# Mutating a minibinder against the toxin RelE

The target is the addiction module toxin RelE from the Patescibacteria group.

Target sequence: MYRVQFTESASKDLKKLDRRYLKAVNKALDKLADFPTVGKPLKGELQGFWKLRFSRYRIIYQIIERKLLIIVFEVRHRKDVYR

Starting binder: QSKRLKKLMKKGAKKVKKLLKKVKGDKEATKLLKAARKALKSEDTKALLKAVRKMAPGFVDNSAYQEVIAIAIRVKDAEDQ

The two are predicted to dock like this:
């Protein structure tokens, strides 16, 4: 239902994504379009943004309800090196 | 760590400099992008996020704002890790 739009940075993230995860990415994006609140809202200084985890990746996005639009800012691999 | 964060901020500042061409003639956007670039050059994440929040009312129709916001998210994520 919601239209999904990507920033230039997010589009580049998708092009760098391992092709083995394309099916999972598409499934996550379809779910996001139907249920924008399926992710978790970010808090603090990034309040107003959302994150959705899928496979080894996460999506950072905002929901623009008045336009039925989701803007994806980031699609990045979850790195365990920082834990 | 701090080296990775510094690299991200330097790359971000270069990208914002290029984005300034996209907003030529828009005085408010120029002010905000310049503030974001200054924050990135001085490694001041709080100033960067302050500039980004001022972009919030107009970002949906402003691709330059969207890219600065994307940079700020990446910088904040790197800082928190």
């Amino acid at each position: 239902m919601y239209r999904v739009q990507f920033t230039e940075s997010a589009s580049k993230d998708l092009k760098k994504l391992d092709r083995r995860y394309l099916k999972a990415v598409n499934k996550a994006l379809d779910k996001l379009a139907d249920f924008p609140t399926v992710g978790k809202p970010l808090k603090g200084e990034l309040q107003g943004f959302w994150k959705l985890r899928f496979s080894r990746y996460r999506i950072i996005y905002q929901i623009i309800e008045r336009k039925l639009l989701i803007i994806v800012f980031e699609v990045r691999h979850r790195k365990d090196v920082y834990r | 760590q701090s080296k990775r964060l510094k690299k991200l901020m330097k790359k971000g500042a270069k990208k914002v400099k290029k984005l300034l061409k996209k907003v030529k003639g828009d005085k408010e956007a120029t002010k905000l992008l310049k503030a974001a670039r200054k924050a990135l050059k001085s490694e001041d994440t709080k100033a960067l996020l302050k500039a980004v929040r001022k972009m919030a009312p107009g970002f949906v129709d402003n691709s330059a704002y969207q890219e600065v916001i994307a940079i700020a998210i990446r910088v904040k994520d790197a800082e928190d890790q």

Every structure and binding outcome here is computed, and nothing was measured.

## 1. R4→K and E67→Y

After R4→K and E67→Y, predicted affinity is much lower. Binder E67, in helix 4, hydrogen-bonds to target S9 and the backbone of E8 and S9, while tyrosine finds no steady partner. K4 still rests against target Y82, so those lost bonds are the likelier cause. The starting design remains the incumbent.

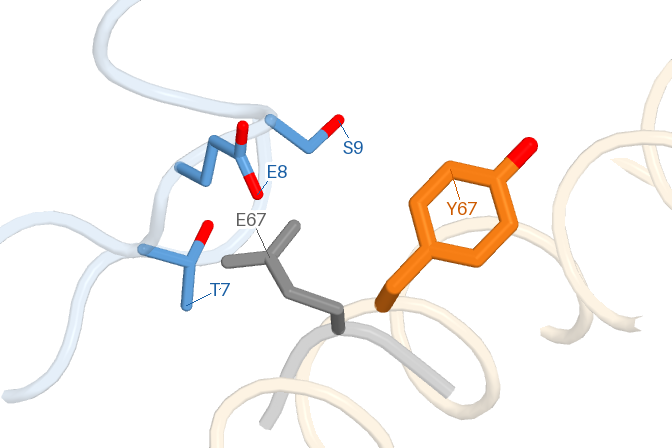
E67→Y near target E8 and S9, with the old side chain gray, the new one orange and target residues blue. These views use one predicted model apiece and draw its polar contacts as dashes; a bond that most other predictions lack is treated as absent in the text.

## 2. S42→K, A56→V and D77→S

With S42→K, A56→V and D77→S, the binder is predicted to hold more tightly, and this variant becomes the incumbent. V56, in helix 3, reaches target F49, adding a hydrophobic contact that alanine lacked. S77 trades aspartate's salt bridges with target R58 and R76 for a hydrogen bond to R58, and removes a negative charge near target E74. Either could help, while position 42 stays off the interface.

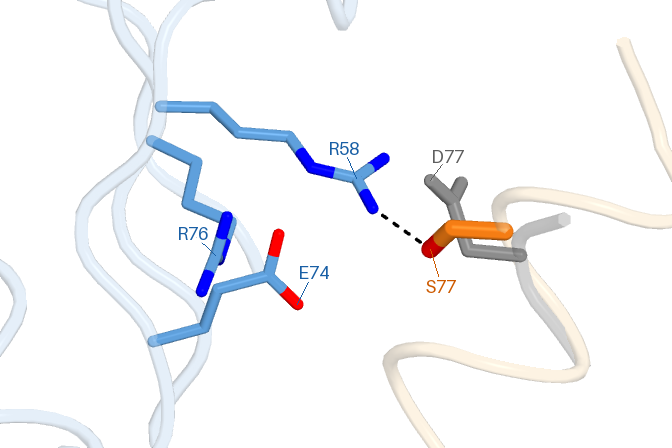
D77→S beside target R58, E74 and R76.

## 3. E67→Q and I73→V

The E67→Q, I73→V variant should bind far less tightly than the incumbent. Glutamine only grazes target E8 and loses the backbone hydrogen bonds, which may depend on a carboxylate accepting from backbone NH groups. Valine keeps target F49 and I60 but loses F73. Both mutations are dropped.

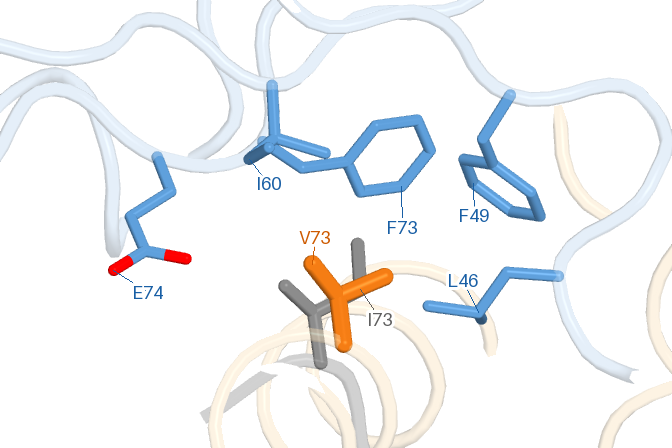
I73→V among target F49, I60 and F73.

## 4. F59→Y, K76→E and A78→L

Together, F59→Y, K76→E and A78→L badly hurt predicted binding and are discarded. Y59, in a binder loop, gains a hydrogen bond to target Q62 but loses I64. E76 replaces the salt bridge to target E45 with a potentially repulsive charge. L78 makes no lasting contact.

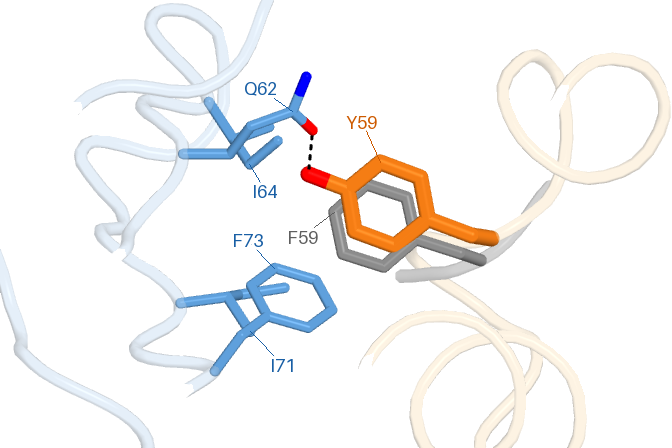
F59→Y against target Q62, I64, I71 and F73.

## 5. R4→Y and A70→Y

The modelled complex with R4→Y and A70→Y is much weaker, so the incumbent stays. Y4 loses a faint contact with target Y82. Where alanine only brushed the surface, Y70 presses against target S9, F73 and E74 and hydrogen-bonds to D13. Those gains don't explain the result, though the bulky ring may disturb the fit: binder V60 slips off target I71.

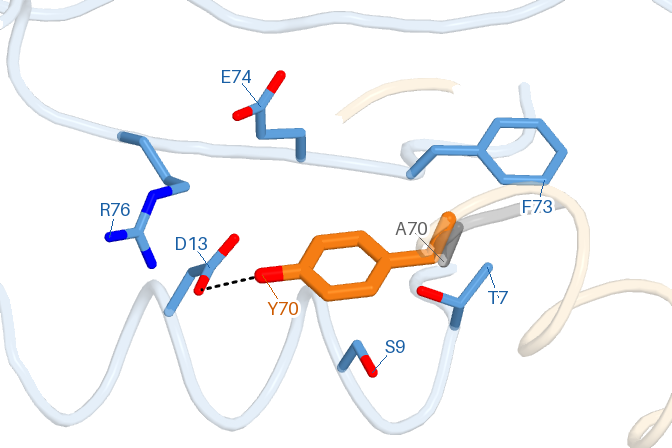
A70→Y near target S9, D13, F73 and E74.

## 6. I69→T and R74→Q

I read I69→T with R74→Q as a loss for predicted binding, and neither is kept. Threonine still meets target F49 and F73, but offers those rings less hydrophobic surface. Glutamine removes a like-charge pairing with target R76, yet also gives up arginine's close packing there.

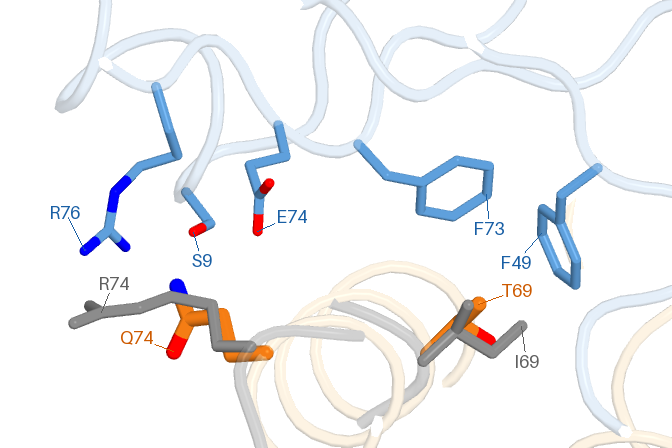
I69→T and R74→Q near target F49, F73 and R76.

## 7. F59→Y and Q66→A

After F59→Y and Q66→A, computed affinity is lower, and the incumbent holds. Tyrosine again gains a hydrogen bond to target Q62 and loses I64, while alanine gives up a light touch on target I71. Both Y59 variants fare poorly, hinting that a hydroxyl suits this largely hydrophobic patch badly, though neither isolates it.

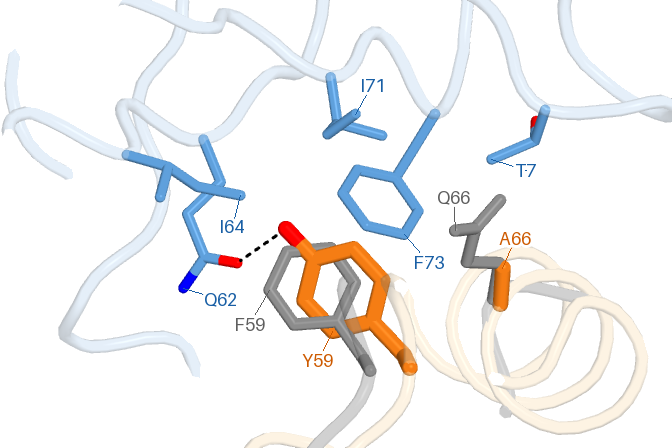
F59→Y and Q66→A near target T7, Q62, I64 and I71.

## 8. I73→A and Q81→R

Once I73→A and Q81→R are in place, predicted binding is far looser, and the variant is rejected. The complex cannot be modelled reliably, so its new contacts are unknown. I73 had nestled among target F49, I60 and F73, whereas Q81 only skimmed target R78, making the lost hydrophobic anchor the likelier cause.

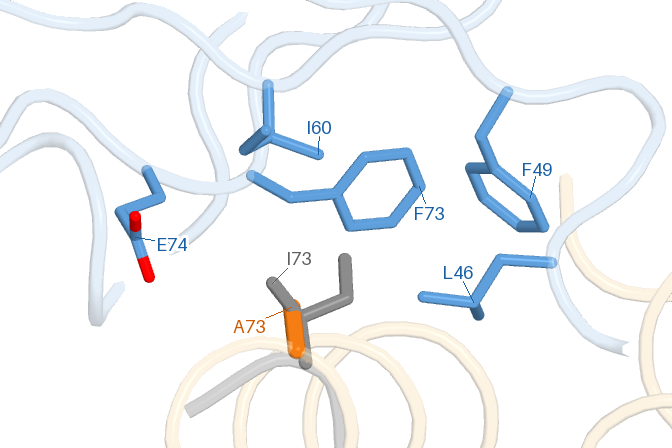
I73→A with target F49, I60 and F73.

## 9. Q66→V and K76→Y

The Q66→V, K76→Y variant should bind much more weakly and is set aside. Tyrosine keeps target L46 but cannot form a salt bridge with E45. Valine settles against target T7, while neighboring binder E67 loses its bond to the backbone of target S9. Either loss could contribute.

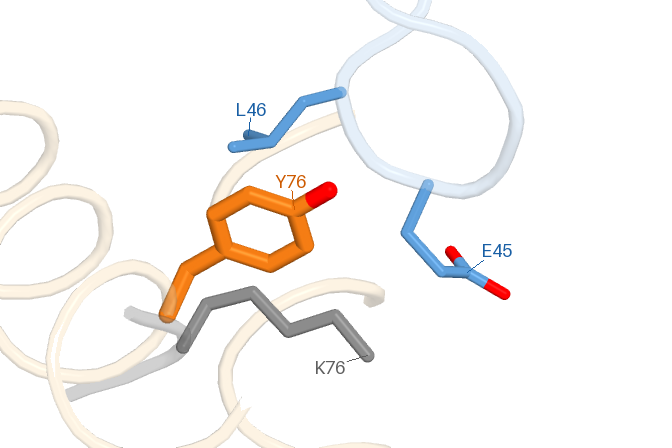
K76→Y beside target E45 and L46.

## 10. K6→R and L49→Y

K6→R and L49→Y help predicted binding, and both join the incumbent. Position 6 makes no steady contact with either side chain. Y49, in helix 3, lies against target E45 as leucine did, perhaps covering it better. Binder R74 gains a hydrogen bond to the backbone of target R83, while K76 loses its salt bridge with target E45, so that bridge seems dispensable.

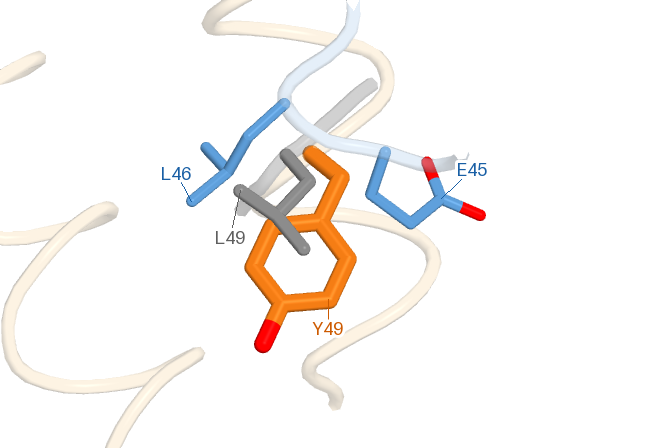
L49→Y beside target E45 and L46.

## 11. V60→K and E67→P

With V60→K and E67→P, the modelled complex is far weaker, and the incumbent stands. Lysine abandons valine's contacts with target I64, K67 and I71, plausibly because a positive charge suits neither the isoleucines nor the lysine. Proline loses the hydrogen bonds to target E8 and S9 and may distort helix 4.

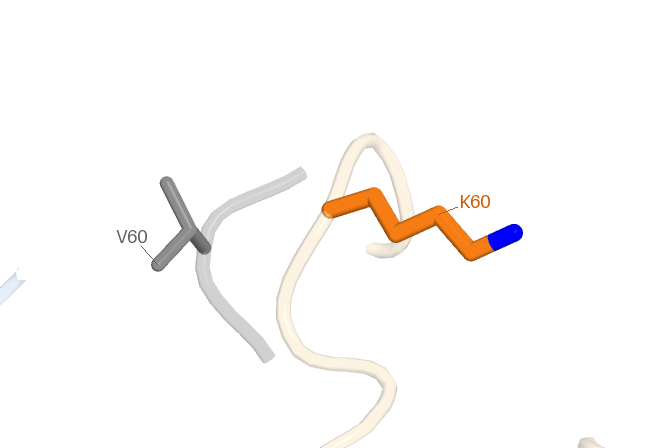
V60→K, with the old binder laid onto the new pose and no target residue close enough to draw.

## 12. V60→I and Q66→H

V60→I with Q66→H amounts to a large loss in predicted binding, so neither is retained. Isoleucine keeps target I64 and K67 but loses I71, while histidine shifts from target T7 to I71. The larger side chains may compete for room, but these modest changes don't clearly explain such a drop.

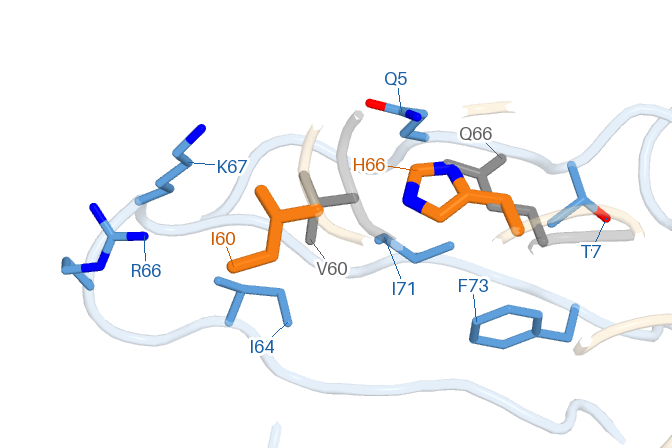
V60→I and Q66→H near target T7, I64, K67 and I71.

## 13. E43→G and F59→M

After E43→G and F59→M, predicted affinity is higher, making this the new incumbent. Loop position 43 stays clear of the target. Methionine keeps target Q62, I71 and F73 while letting go of I64, and binder V56 regains target F49. A flexible hydrophobic chain may fit better than a rigid ring, though the glycine could also contribute.

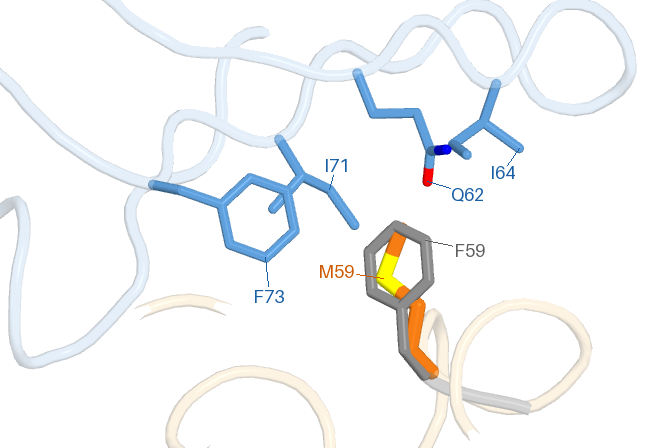
F59→M against target Q62, I64, I71 and F73.

## 14. I73→A, R74→S and Q81→F

Carrying I73→A, R74→S and Q81→F, the binder is expected to hold far more loosely, and all three are dropped. Alanine loses target F49 and F73 and scarcely reaches L46 and I60, again suggesting an underfilled pocket. S74 swaps packing against target R76 for a hydrogen bond to E74, and F81 moves from target Y82 to R83.

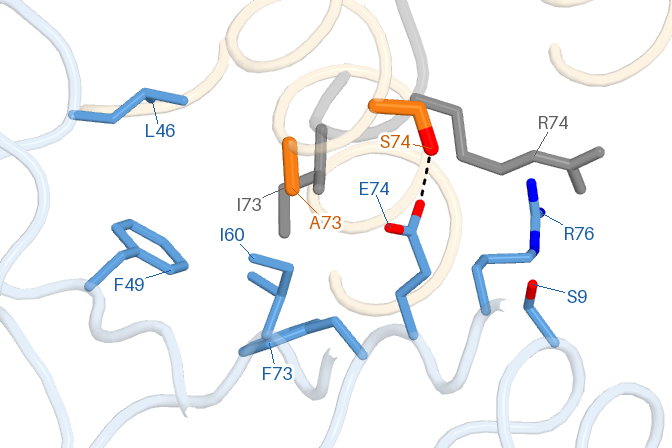
I73→A and R74→S near target F49, F73, E74 and R76.

## 15. I73→V and A78→S

The I73→V, A78→S variant should bind about as well as the incumbent, which stays. Valine keeps target F49 and I60, loses L46 and F73, and picks up E74. Position 78 remains out of contact. Valine's apparent adequacy points to E67→Q as the main problem in variant 3, although the surrounding sequence has since changed.

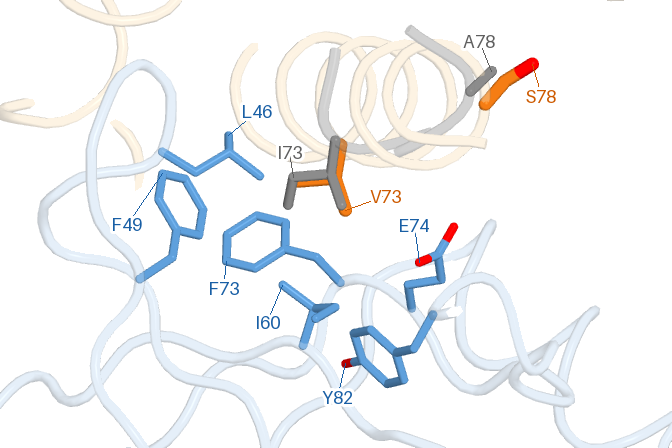
I73→V and A78→S near target F49, I60, E74 and Y82.

## 16. V56→I and A78→M

V56→I and A78→M leave predicted binding roughly unchanged and are not carried forward. Isoleucine meets target F49 just as valine does, and methionine only brushes target V81. The extra bulk seems to add little.

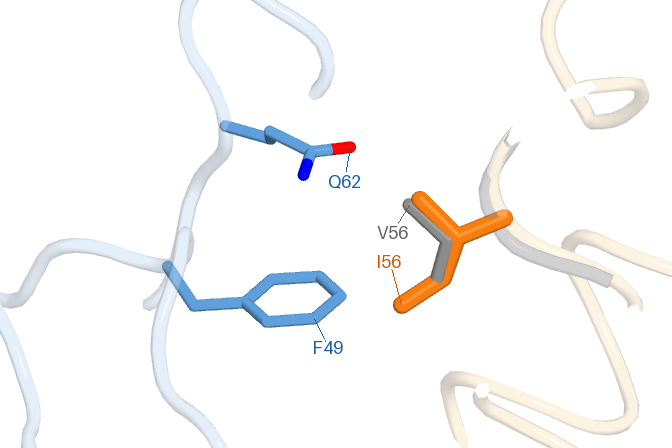
V56→I near target F49 and Q62.

## 17. M59→P, S77→G and A78→V

The complex with M59→P, S77→G and A78→V is predicted to be weaker, so the incumbent remains. Proline loses methionine's contacts with target Q62, I71 and F73. Glycine gives up serine's hydrogen bond to target R58 and its contact with V81. Either loss could matter, and V78 adds no contact to compensate.

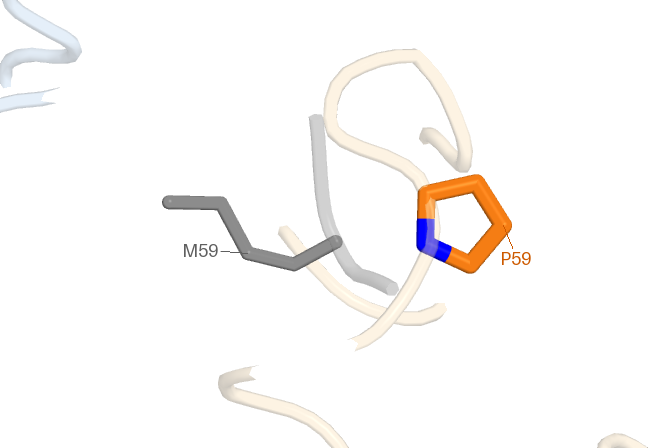
M59→P, with the old binder laid onto the new pose and no target residue close enough to draw.

## 18. R53→T and E67→D

I count R53→T with E67→D as a large predicted loss, and both are discarded. Threonine breaks the salt bridge with target E45 and only grazes L46. Aspartate keeps the negative charge near target E8 but loses the backbone hydrogen bonds, probably because it is too short.

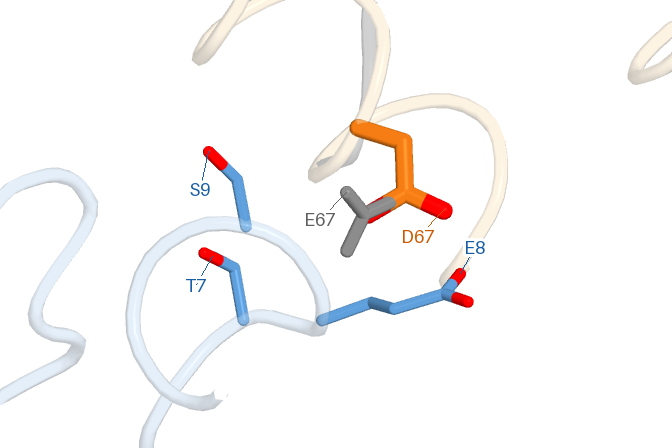
E67→D near target T7, E8 and S9.

## The final design

The best design is variant 13, which carries K6→R, S42→K, E43→G, L49→Y, A56→V, F59→M and D77→S. It is predicted to bind far better than the start, with a confidently modelled interface.

Final binder: QSKRLRKLMKKGAKKVKKLLKKVKGDKEATKLLKAARKALKKGDTKALYKAVRKMVPGMVDNSAYQEVIAIAIRVKSAEDQ

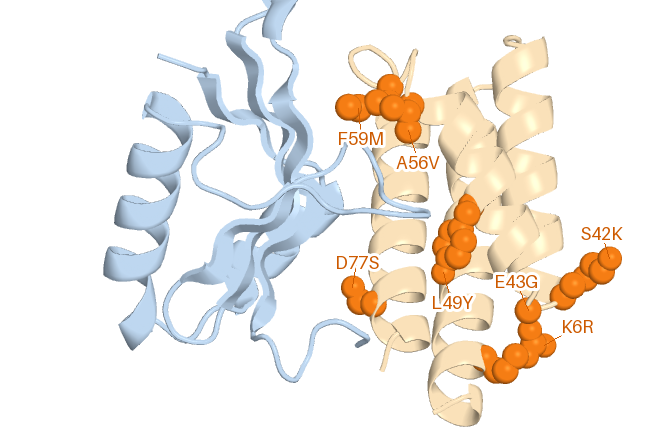
The whole final complex, with the target pale blue, the binder pale orange and side chains that differ from the start as orange spheres.

## What this target wants

Although no mutation was tested alone, the predictions favor hydrophobic cover for target F49, I60, I71 and F73. On the binder, that means valine or isoleucine at 56, methionine at 59, isoleucine at 69, and isoleucine or perhaps valine at 73. V60 extends the cover to target I64.

Among polar contacts, they favor glutamate at binder position 67 for the backbone of target E8 and S9, since every variant replacing it fares far worse. They also favor Y49, R53 and K76 around target E45, R74 against target R76, and serine at 77 for target R58.

They disfavor variants with alanine at binder position 73, tyrosine or proline at 59, lysine or isoleucine at 60, a bulky ring at 70, or glutamate or tyrosine at 76. Position 78 appears to offer little.